The binder covers a broad surface of a histidine phosphatase family protein from Bacillales: a set of β-strands with their adjoining loops, and a neighbouring patch of helices and loops that mixes aromatic and charged side chains.

Target sequence: MGRRQAVYYGQILRNLGIPISYPIVTSPFCRTIETAQLAFGRAAVQIDPFWVEIYNLSRNLPAEEQKQILHSLQSRLEIKPPEGSNKVIIAHSFPREIRLGEIPNMGTVIIKPLGQGMGYEVLSKLSLSDFMNRRSI

Starting binder, 88 residues: NIKILKKADYTIIIDIGYKKNGGGKSKDDREKDELEEDLADAMRMIRNLKMLLESGDLDEDEREAAEERLKNLKKAREIIIRVLKRFD

Structure prediction before any mutation:
């Protein structure tokens, strides 16, 4: 079911000429790795186990543990992609109240990293339907 | 909105998750189900990678990639198990 959507997602980006940085960052889960391979190509995946920790954010954690996860998340979101490209991360849902908030399945968040220690901006959140039907600029 | 990505220098985060608005089931139950499915998938991939590494069919580069993937999947398995304990 999601396999066709993943292929289509990649086709949209290619048809629009959107520059993509490789490797594609995924969680270790089969779903995220398969999505990356279907959308962007088989050989271009970097697995980052951190993205599984997002499930911990949806639970009542000791404050120190939550702080450490949020710090690690902040650091990753602040990293700029290679110049002239967009970085892709295929990961998992956030709780509504945390950082990027709830995203529909196969949804997209677009952020602007400002550099390590410099923050980031959340520019847009799109459902898959929004992604396929939206025009920008 | 997505045409702004032609300017580059953005990060695109794609959310792959369980259907969040399934009827009647609590958010915790759906997240638990998703994690249990992902655990089963990770264990299957770990088993498959171990068999592939034992097969002798991989060149040096393929072997290194498979070993790194196996390492990351083992880490994910441990994280999932820890998170699942918190549902109980």
């Amino acid at each position: 079911m999601g396999r066709r959507q993943a292929v289509y997602y990649g086709q949209i980006l290619r048809n629009l000429g959107i520059p993509i940085s490789y490797p594609i960052v995924t969680s270790p889960f089969c779903r995220t790795i398969e999505t990356a391979q279907l959308a962007f190509g088989r050989a271009a995946v970097q697995i980052d186990p951190f993205w599984v920790e997002i499930y911990n954010l949806s639970r009542n954690l000791p404050a120190e543990e939550q702080k450490q996860i949020l710090h690690s998340l902040q650091s990753r979101l602040e990293i700029k992609p290679p110049e002239g490209s967009n970085k892709v991360i295929i990961a998992h849902s956030f709780p509504r109240e945390i950082r990027l908030g709830e995203i529909p399945n196969m949804g997209t968040v677009i952020i602007k990293p400002l550099g390590q220690g410099m923050g980031y901006e959340v520019l847009s959140k799109l459902s898959l339907s929004d992604f396929m039907n939206r025009r920008s600029i | 909105n997505i045409k702004i990505l032609k300017k580059a220098d953005y990060t695109i985060i794609i959310d792959i998750g369980y259907k969040k608005n399934g009827g009647g089931k609590s958010k915790d139950d759906r997240e638990k189900d998703e994690l249990e499915e992902d655990l089963a998938d990770a264990m299957r991939m770990i088993r498959n990678l171990k068999m592939l590494l034992e097969s002798g069919d991989l060149d040096e580069d393929e072997r290194e990639a498979a070993e790194e993937r196996l390492k990351n999947l083992k880490k994910a398995r441990e994280i999932i198990i820890r998170v699942l304990k918190r549902f109980d």

The binder's single strand pairs with target strands on either side, its first helix rests against mostly nonpolar residues, and its second and third helices cover the mixed patch. All structures and binding effects here are computed estimates that would still need experimental confirmation. Each round mutates the incumbent, the best design so far.

## Round 1: D15N

Asp15, in the binder's strand, lies against target His92, Ser93 and Ile103 and hydrogen-bonds to Ser93. With asparagine here, predicted binding is stronger, and D15N is carried forward. Asn15 keeps those neighbours and adds hydrogen bonds to the backbone of target Ile103 and Pro104. The likely reason is that an amide can donate to backbone carbonyls, which a carboxylate cannot.

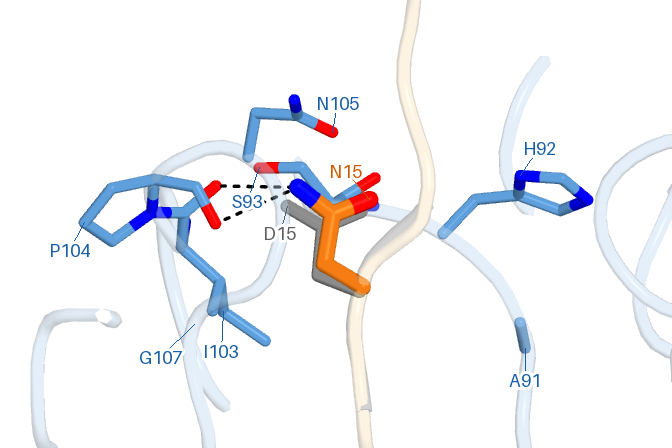
D15N, with the old side chain gray, the new one orange, and target residues including Ser93, Ile103 and Pro104 blue. The close-ups each come from a single predicted structure, whose polar contacts are dashed; a bond that most other predictions lack is treated as absent in the text.

## Round 2: I14T and R86I

In the binder's strand, Ile14 touches target Tyr9 and Ile90; in its third helix, Arg86 meets target Arg59 and Leu61 and forms a salt bridge with Glu65. The pair weakens predicted binding. Thr14 hydrogen-bonds to Tyr9 but leaves Ile90, while Ile86 retains only Arg59. Lost nonpolar contact, the lost salt bridge or both could be responsible.

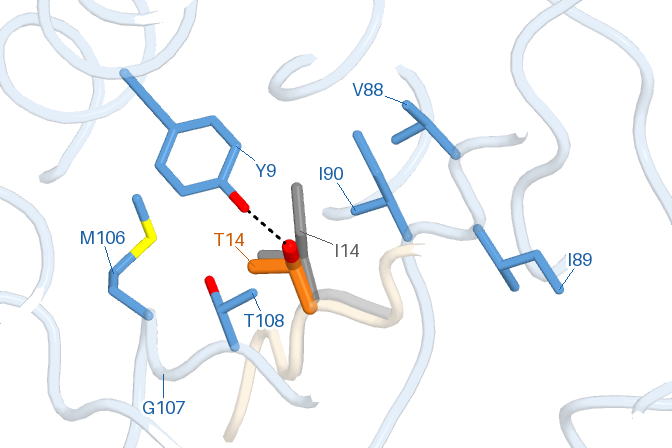
I14T among target Tyr9, Ile90 and Met106.

## Round 3: K6P

Lys6, in the binder's first helix, rests against target Leu16. Predicted binding is about the same with proline, so the incumbent stays. Pro6 has no steady partner and binder Ile2 leaves target Leu16 and Phe131, but new hydrogen bonds from the binder's backbone to target Asn86 may compensate.

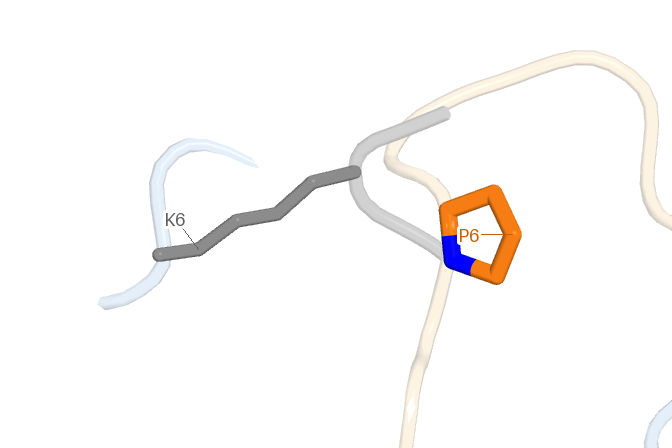
K6P, with the old binder overlaid on the new pose and no target residue near enough to draw.

## Round 4: L5M and N15L

Binder Leu5 nestles against target Ile18, Asn86 and Ile110, while binder Asn15 hydrogen-bonds to the target backbone at Ser93, Ile103 and Pro104. Predicted binding comes out weaker. Met5 makes no lasting contact, and Leu15 reaches target Phe94 but cannot form the amide's hydrogen bonds. Either loss is a plausible cause.

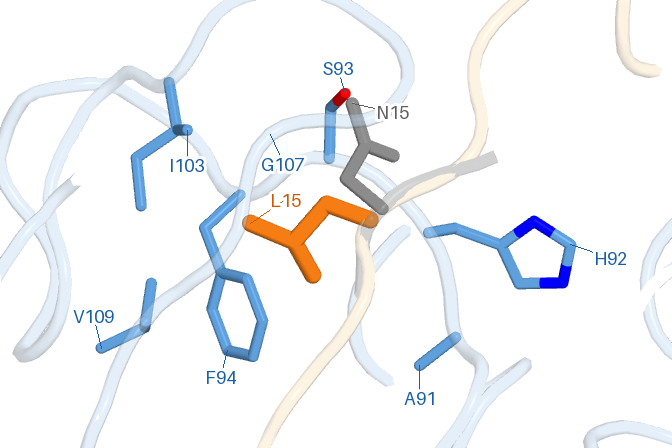
N15L beside target His92, Phe94 and Ile103.

## Round 5: I14K and F87N

These mutations replace binder Ile14, next to target Tyr9 and Ile90, and binder Phe87, which leans on target Arg59. The result is weaker predicted binding. Lys14 touches target Tyr9 and Thr35 and bonds to the Met106 backbone, Asn87 has no steady partner, and binder Arg82 loses its salt bridge to target Glu53. The cost may come from placing a charge among nonpolar groups, or from loosening the third helix.

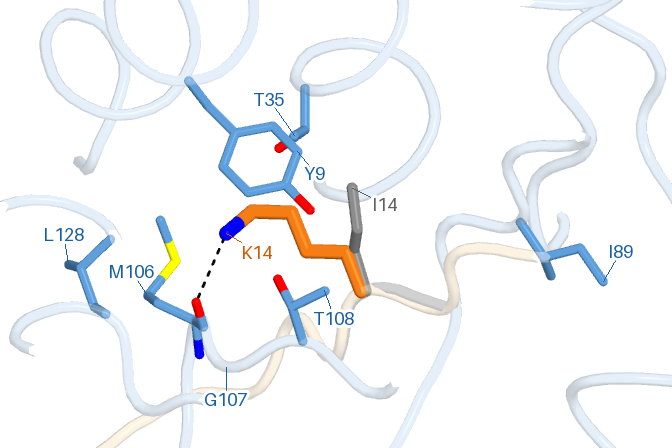
I14K with target Tyr9, Thr35 and Met106.

## Round 6: E34I

Glu34, in the binder's second helix, only grazes target Tyr55 in the incumbent. Isoleucine makes predicted binding weaker. Ile34 just brushes target Arg31, and contacts this faint explain little, though an acid may suit the neighbourhood of that arginine better than a hydrocarbon does.

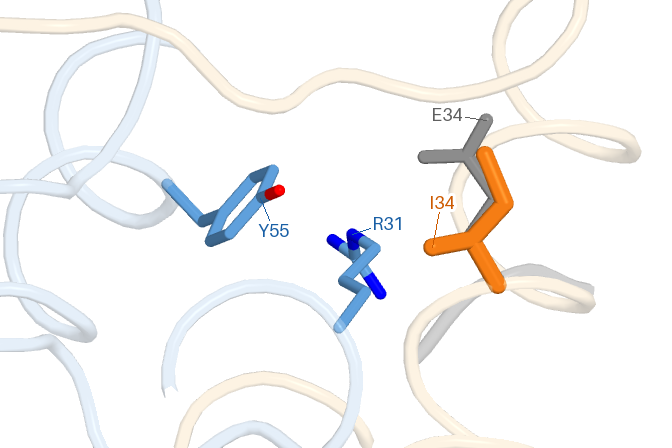
E34I near target Arg31 and Tyr55.

## Round 7: I14N and K27N

Binder Ile14 contacts target Tyr9 and Ile90, whereas Lys27, in the second helix, scarcely reaches target Glu102. Predicted binding holds level, and neither mutation is kept. Asn14 stays against Tyr9 and hydrogen-bonds to the backbone of target Met106 and Gly107; Asn27 has no steady contact. The new bonds may offset the lost nonpolar surface, suggesting that this site can accept a polar side chain.

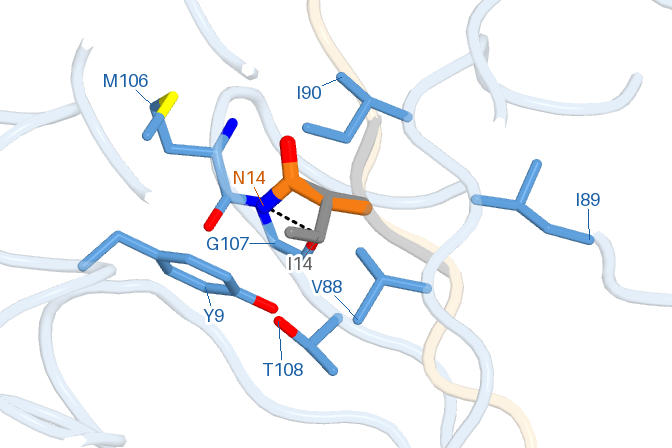
I14N alongside target Tyr9, Met106 and Gly107.

## Round 8: Y10I and T11I

Tyr10, in the loop before the binder's strand, lies across target Ile110, Lys112 and Leu123, and its neighbour Thr11 touches target Ile89. With isoleucine at both, predicted binding is weaker. Ile10 gives up Lys112 and Leu123, while Ile11 adds target Leu77 and Pro113. Binder Leu5 and Ile12 also stop resting against target Asn86, so the added nonpolar contact may not repay the disturbance around it.

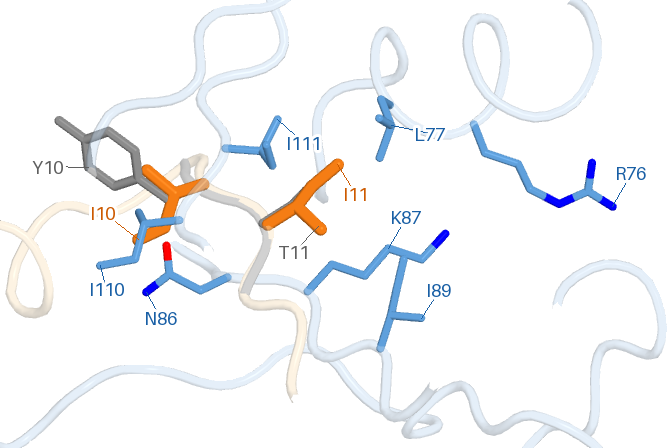
Y10I and T11I amid target Leu77, Asn86, Ile89 and Ile110.

## Round 9: M45I

Met45, in the binder's second helix, sits against target Cys30. The mutation leaves predicted binding essentially unchanged and is not retained. Ile45 touches the same cysteine, so either nonpolar side chain seems adequate.

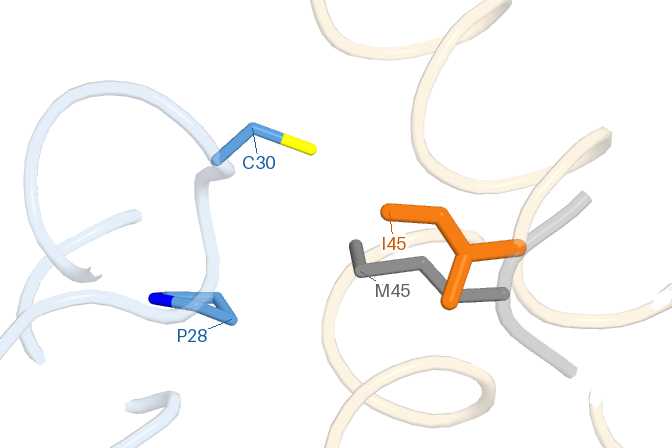
M45I next to target Pro28 and Cys30.

## Round 10: N15Y

Binder Asn15 hydrogen-bonds to the backbone of target Ser93, Ile103 and Pro104. Tyrosine in its place gives weaker predicted binding. The ring gains contact with target Phe94 and Val109, but the amide's bonds disappear, as does one from the backbone of binder Ile16 to target His92. As with the leucine variant, extra nonpolar surface appears a poor substitute for well-placed hydrogen bonds.

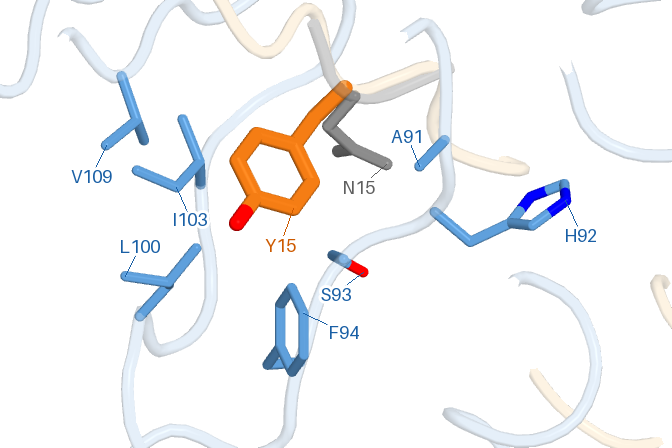
N15Y surrounded by target His92, Phe94, Ile103 and Val109.

## Round 11: D28Y

Asp28, in the binder's second helix, forms a salt bridge with target Arg59. Predicted binding hardly moves with tyrosine, and the incumbent stands. Tyr28 only skims the arginine, which suggests that this salt bridge contributes little.

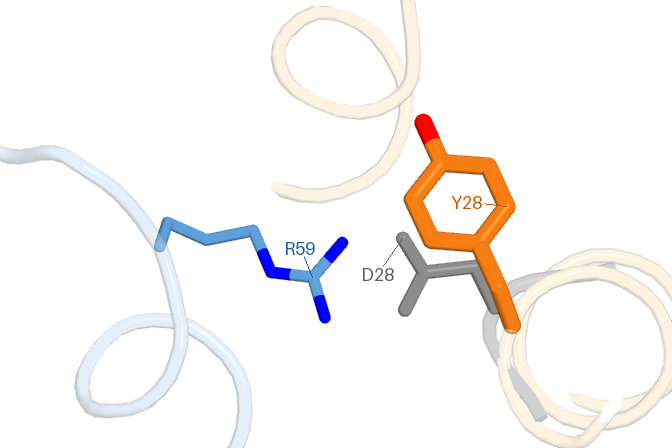
D28Y and target Arg59.

## Round 12: K19R and V83K

Lys19, in the loop after the binder's strand, makes marginal contact with target Asn105, and Val83, in the third helix, rests on target Tyr55 and Asn56. Together the mutations weaken predicted binding. Arg19 settles against Asn105 and Lys83 bonds to the Tyr55 backbone, but binder Asp28 and Glu31 lose their salt bridges to target Arg59. Added positive charge near that arginine may be unfavourable, although neither mutation is tested alone.

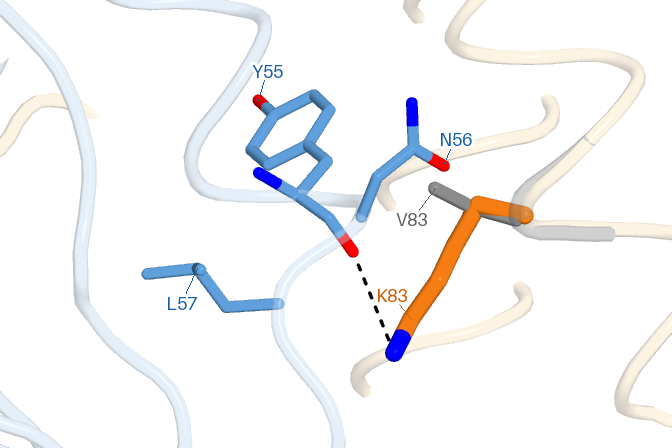
V83K by target Tyr55, Asn56 and Leu57, with the old binder overlaid on the new pose.

## Round 13: T11D and Y18W

Binder Thr11 touches target Ile89, and binder Tyr18 lies against target Arg31 and hydrogen-bonds to it. No clear change in predicted binding follows, so the pair is set aside. Asp11 keeps the backbone pairing with target Ile111 and meets Pro113, while Trp18 stays on Arg31 without the hydrogen bond. Preserving the pairing and an aromatic ring may be enough.

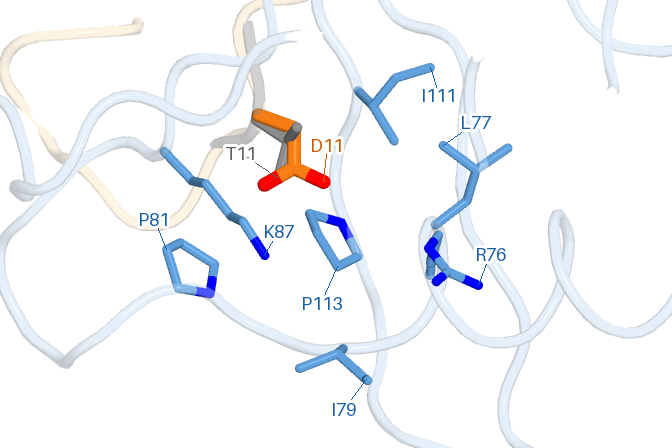
T11D near target Lys87, Ile111 and Pro113.

## Round 14: A8P

Ala8, in the loop after the binder's first helix, contacts target Gly84 and Ser85. Proline makes predicted binding stronger, and A8P joins D15N in the incumbent. Pro8 has the same partners, while nearby binder Lys3 reaches target Ile137, binder Ile4 meets target Ile110, and the backbone of binder Lys7 bonds to target Asn86. Some other contacts of that helix are lost. Proline's restricted backbone probably helps hold the loop in a shape that fits.

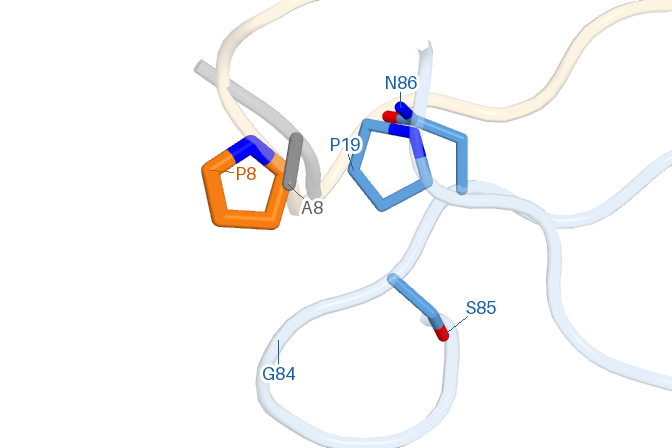
A8P against target Pro19, Gly84, Ser85 and Asn86.

## Round 15: Y10P and D38G

Binder Tyr10 touches target Asn86, Ile110, Lys112 and Leu123 and pairs with the Lys87 backbone. Asp38, in the binder's second helix, contacts target Phe29 and forms a salt bridge with Arg31. Predicted binding is stronger, and both mutations are carried forward. Pro10 lies against target Pro81 and Glu83, while Gly38 only grazes Phe29.

The binder's strand also slips along the target by one residue. Binder Thr11 takes over the pairing with Lys87, binder Asn15 moves into the site by target Tyr9, and binder Ile16 replaces it by target His92 and Ile103. Proline has no backbone NH to donate, which may favour this new register, but the effects of the mutations are not separated.

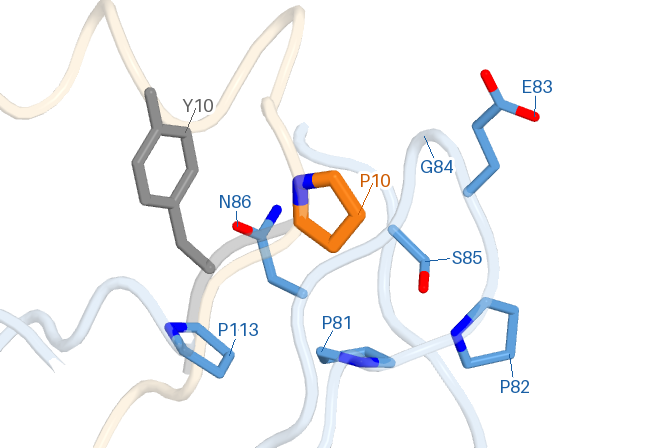
Y10P with target Pro81, Glu83 and Asn86.

## Round 16: P10A

Binder Pro10 now rests on target Pro81 and Glu83. With alanine, predicted binding is much the same, and proline stays. Ala10 pairs with the backbone of target Lys87 in place of binder Thr11, resembling the earlier register locally. Proline therefore seems to influence the pairing without being essential to the previous round's gain.

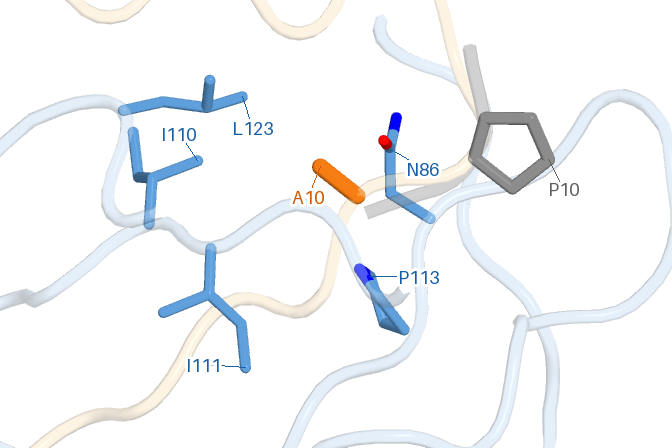
P10A near target Asn86, Ile110 and Leu123, with the old binder overlaid on the new pose.

## Round 17: I14M

In the shifted strand, binder Ile14 makes only backbone contact, pairing with target Val109. Methionine has no appreciable effect on predicted binding and is not adopted. Met14 keeps the pairing and reaches target Trp51, Ile89 and Leu100. Losses elsewhere, such as the contact of binder Asn15 with target Ile90, may cancel any benefit.

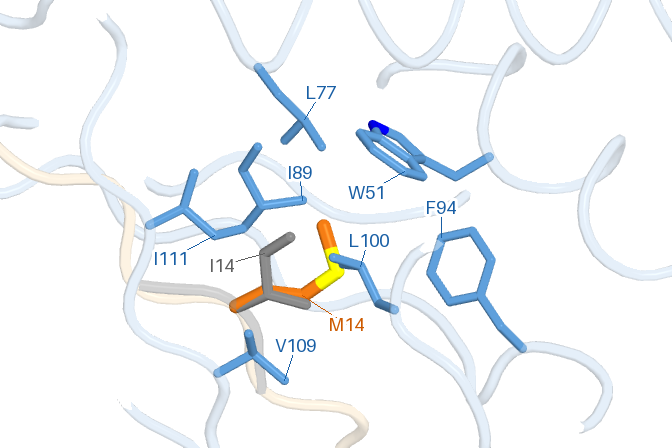
I14M among target Trp51, Ile89, Leu100 and Val109.

## Round 18: E31R and E34D

In the binder's second helix, Glu31 touches target Tyr55, while Glu34 contacts target Phe29, hydrogen-bonds to Tyr55 and forms a salt bridge with target Arg31. Predicted binding turns weaker. Asp34 keeps those interactions and the new arginine bonds to the Tyr55 backbone, but binder Asp28 loses target Arg59 and binder Leu35 loses Phe29. Reversing a charge near the target's arginines could be the cause, as could shortening the acid.

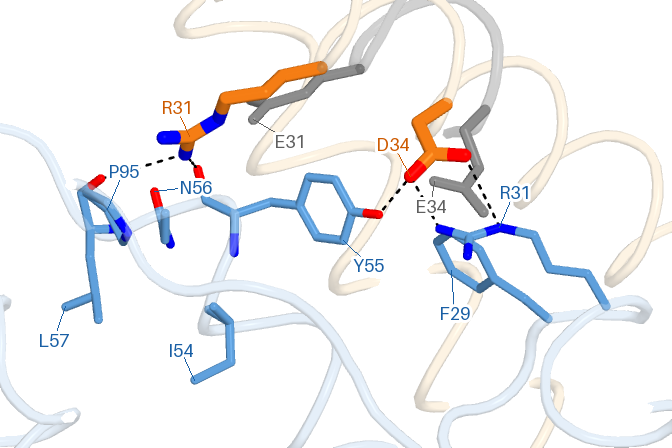
E31R and E34D beside target Phe29, Arg31 and Tyr55.

## Round 19: I4T

Ile4, in the binder's first helix, leans on target Leu123. Predicted binding is comparable with threonine, leaving the incumbent in place. Thr4 makes only glancing contact with the leucine, while binder Lys3 gains target Ile137, so the original contact appears minor or easily replaced.

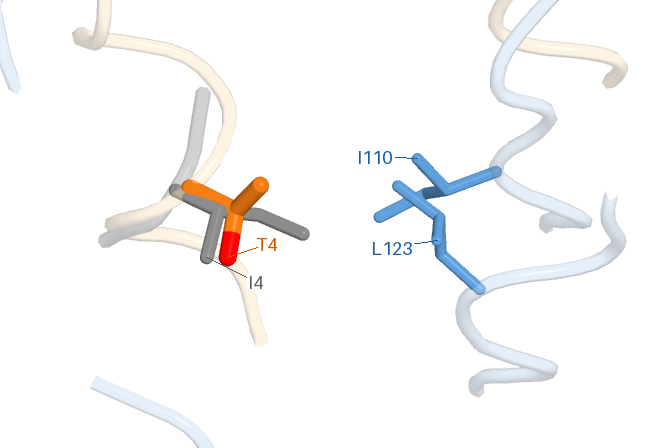
I4T next to target Ile110 and Leu123.

## What this target wants from a binder

The best design is the incumbent from round 15, carrying A8P, Y10P, D15N and D38G. Its predicted binding is far stronger than that of the starting binder, and its interface is modelled with confidence.

Final sequence: NIKILKKPDPTIIINIGYKKNGGGKSKDDREKDELEEGLADAMRMIRNLKMLLESGDLDEDEREAAEERLKNLKKAREIIIRVLKRFD

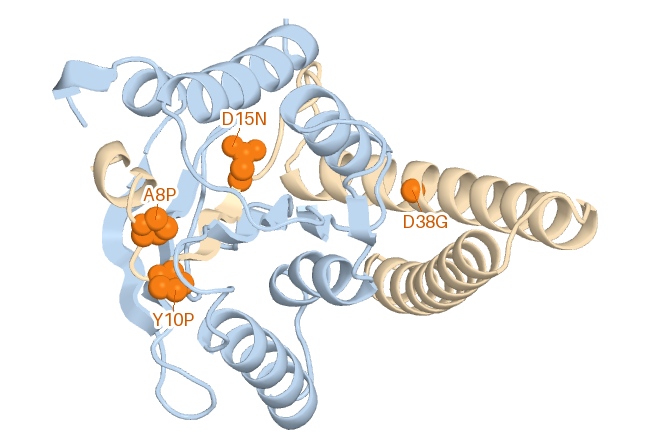
The whole final complex, with the target pale blue, the binder pale orange and side chains that differ from the start as orange spheres.

The predictions favour a strand, binder residues 11 to 15, whose backbone pairs with target Lys87, Ile89 and Ala91 on one side and Val109 and Ile111 on the other. They favour proline at position 8 in the preceding loop, while position 10 accepts proline or alanine. Asparagine suits position 15, where it finds target backbone partners in either register. Aspartate and tyrosine fare worse there, as does leucine in a double mutant, though all were compared before the strand shifted.

On the binder's helices, the predictions favour glutamate at 34, near target Arg31 and Tyr55. Evidence from paired mutations also supports keeping nonpolar Leu5, Val83 and Phe87, acidic Glu31, and Arg86 opposite target Glu65. Binder positions 4, 6, 28 and 45 tolerate the replacements tried. The changes to avoid, on these predictions, are swapping the side-chain hydrogen bonds at 15 for bulk and, less certainly, adding positive charge at 14, 31 or 83.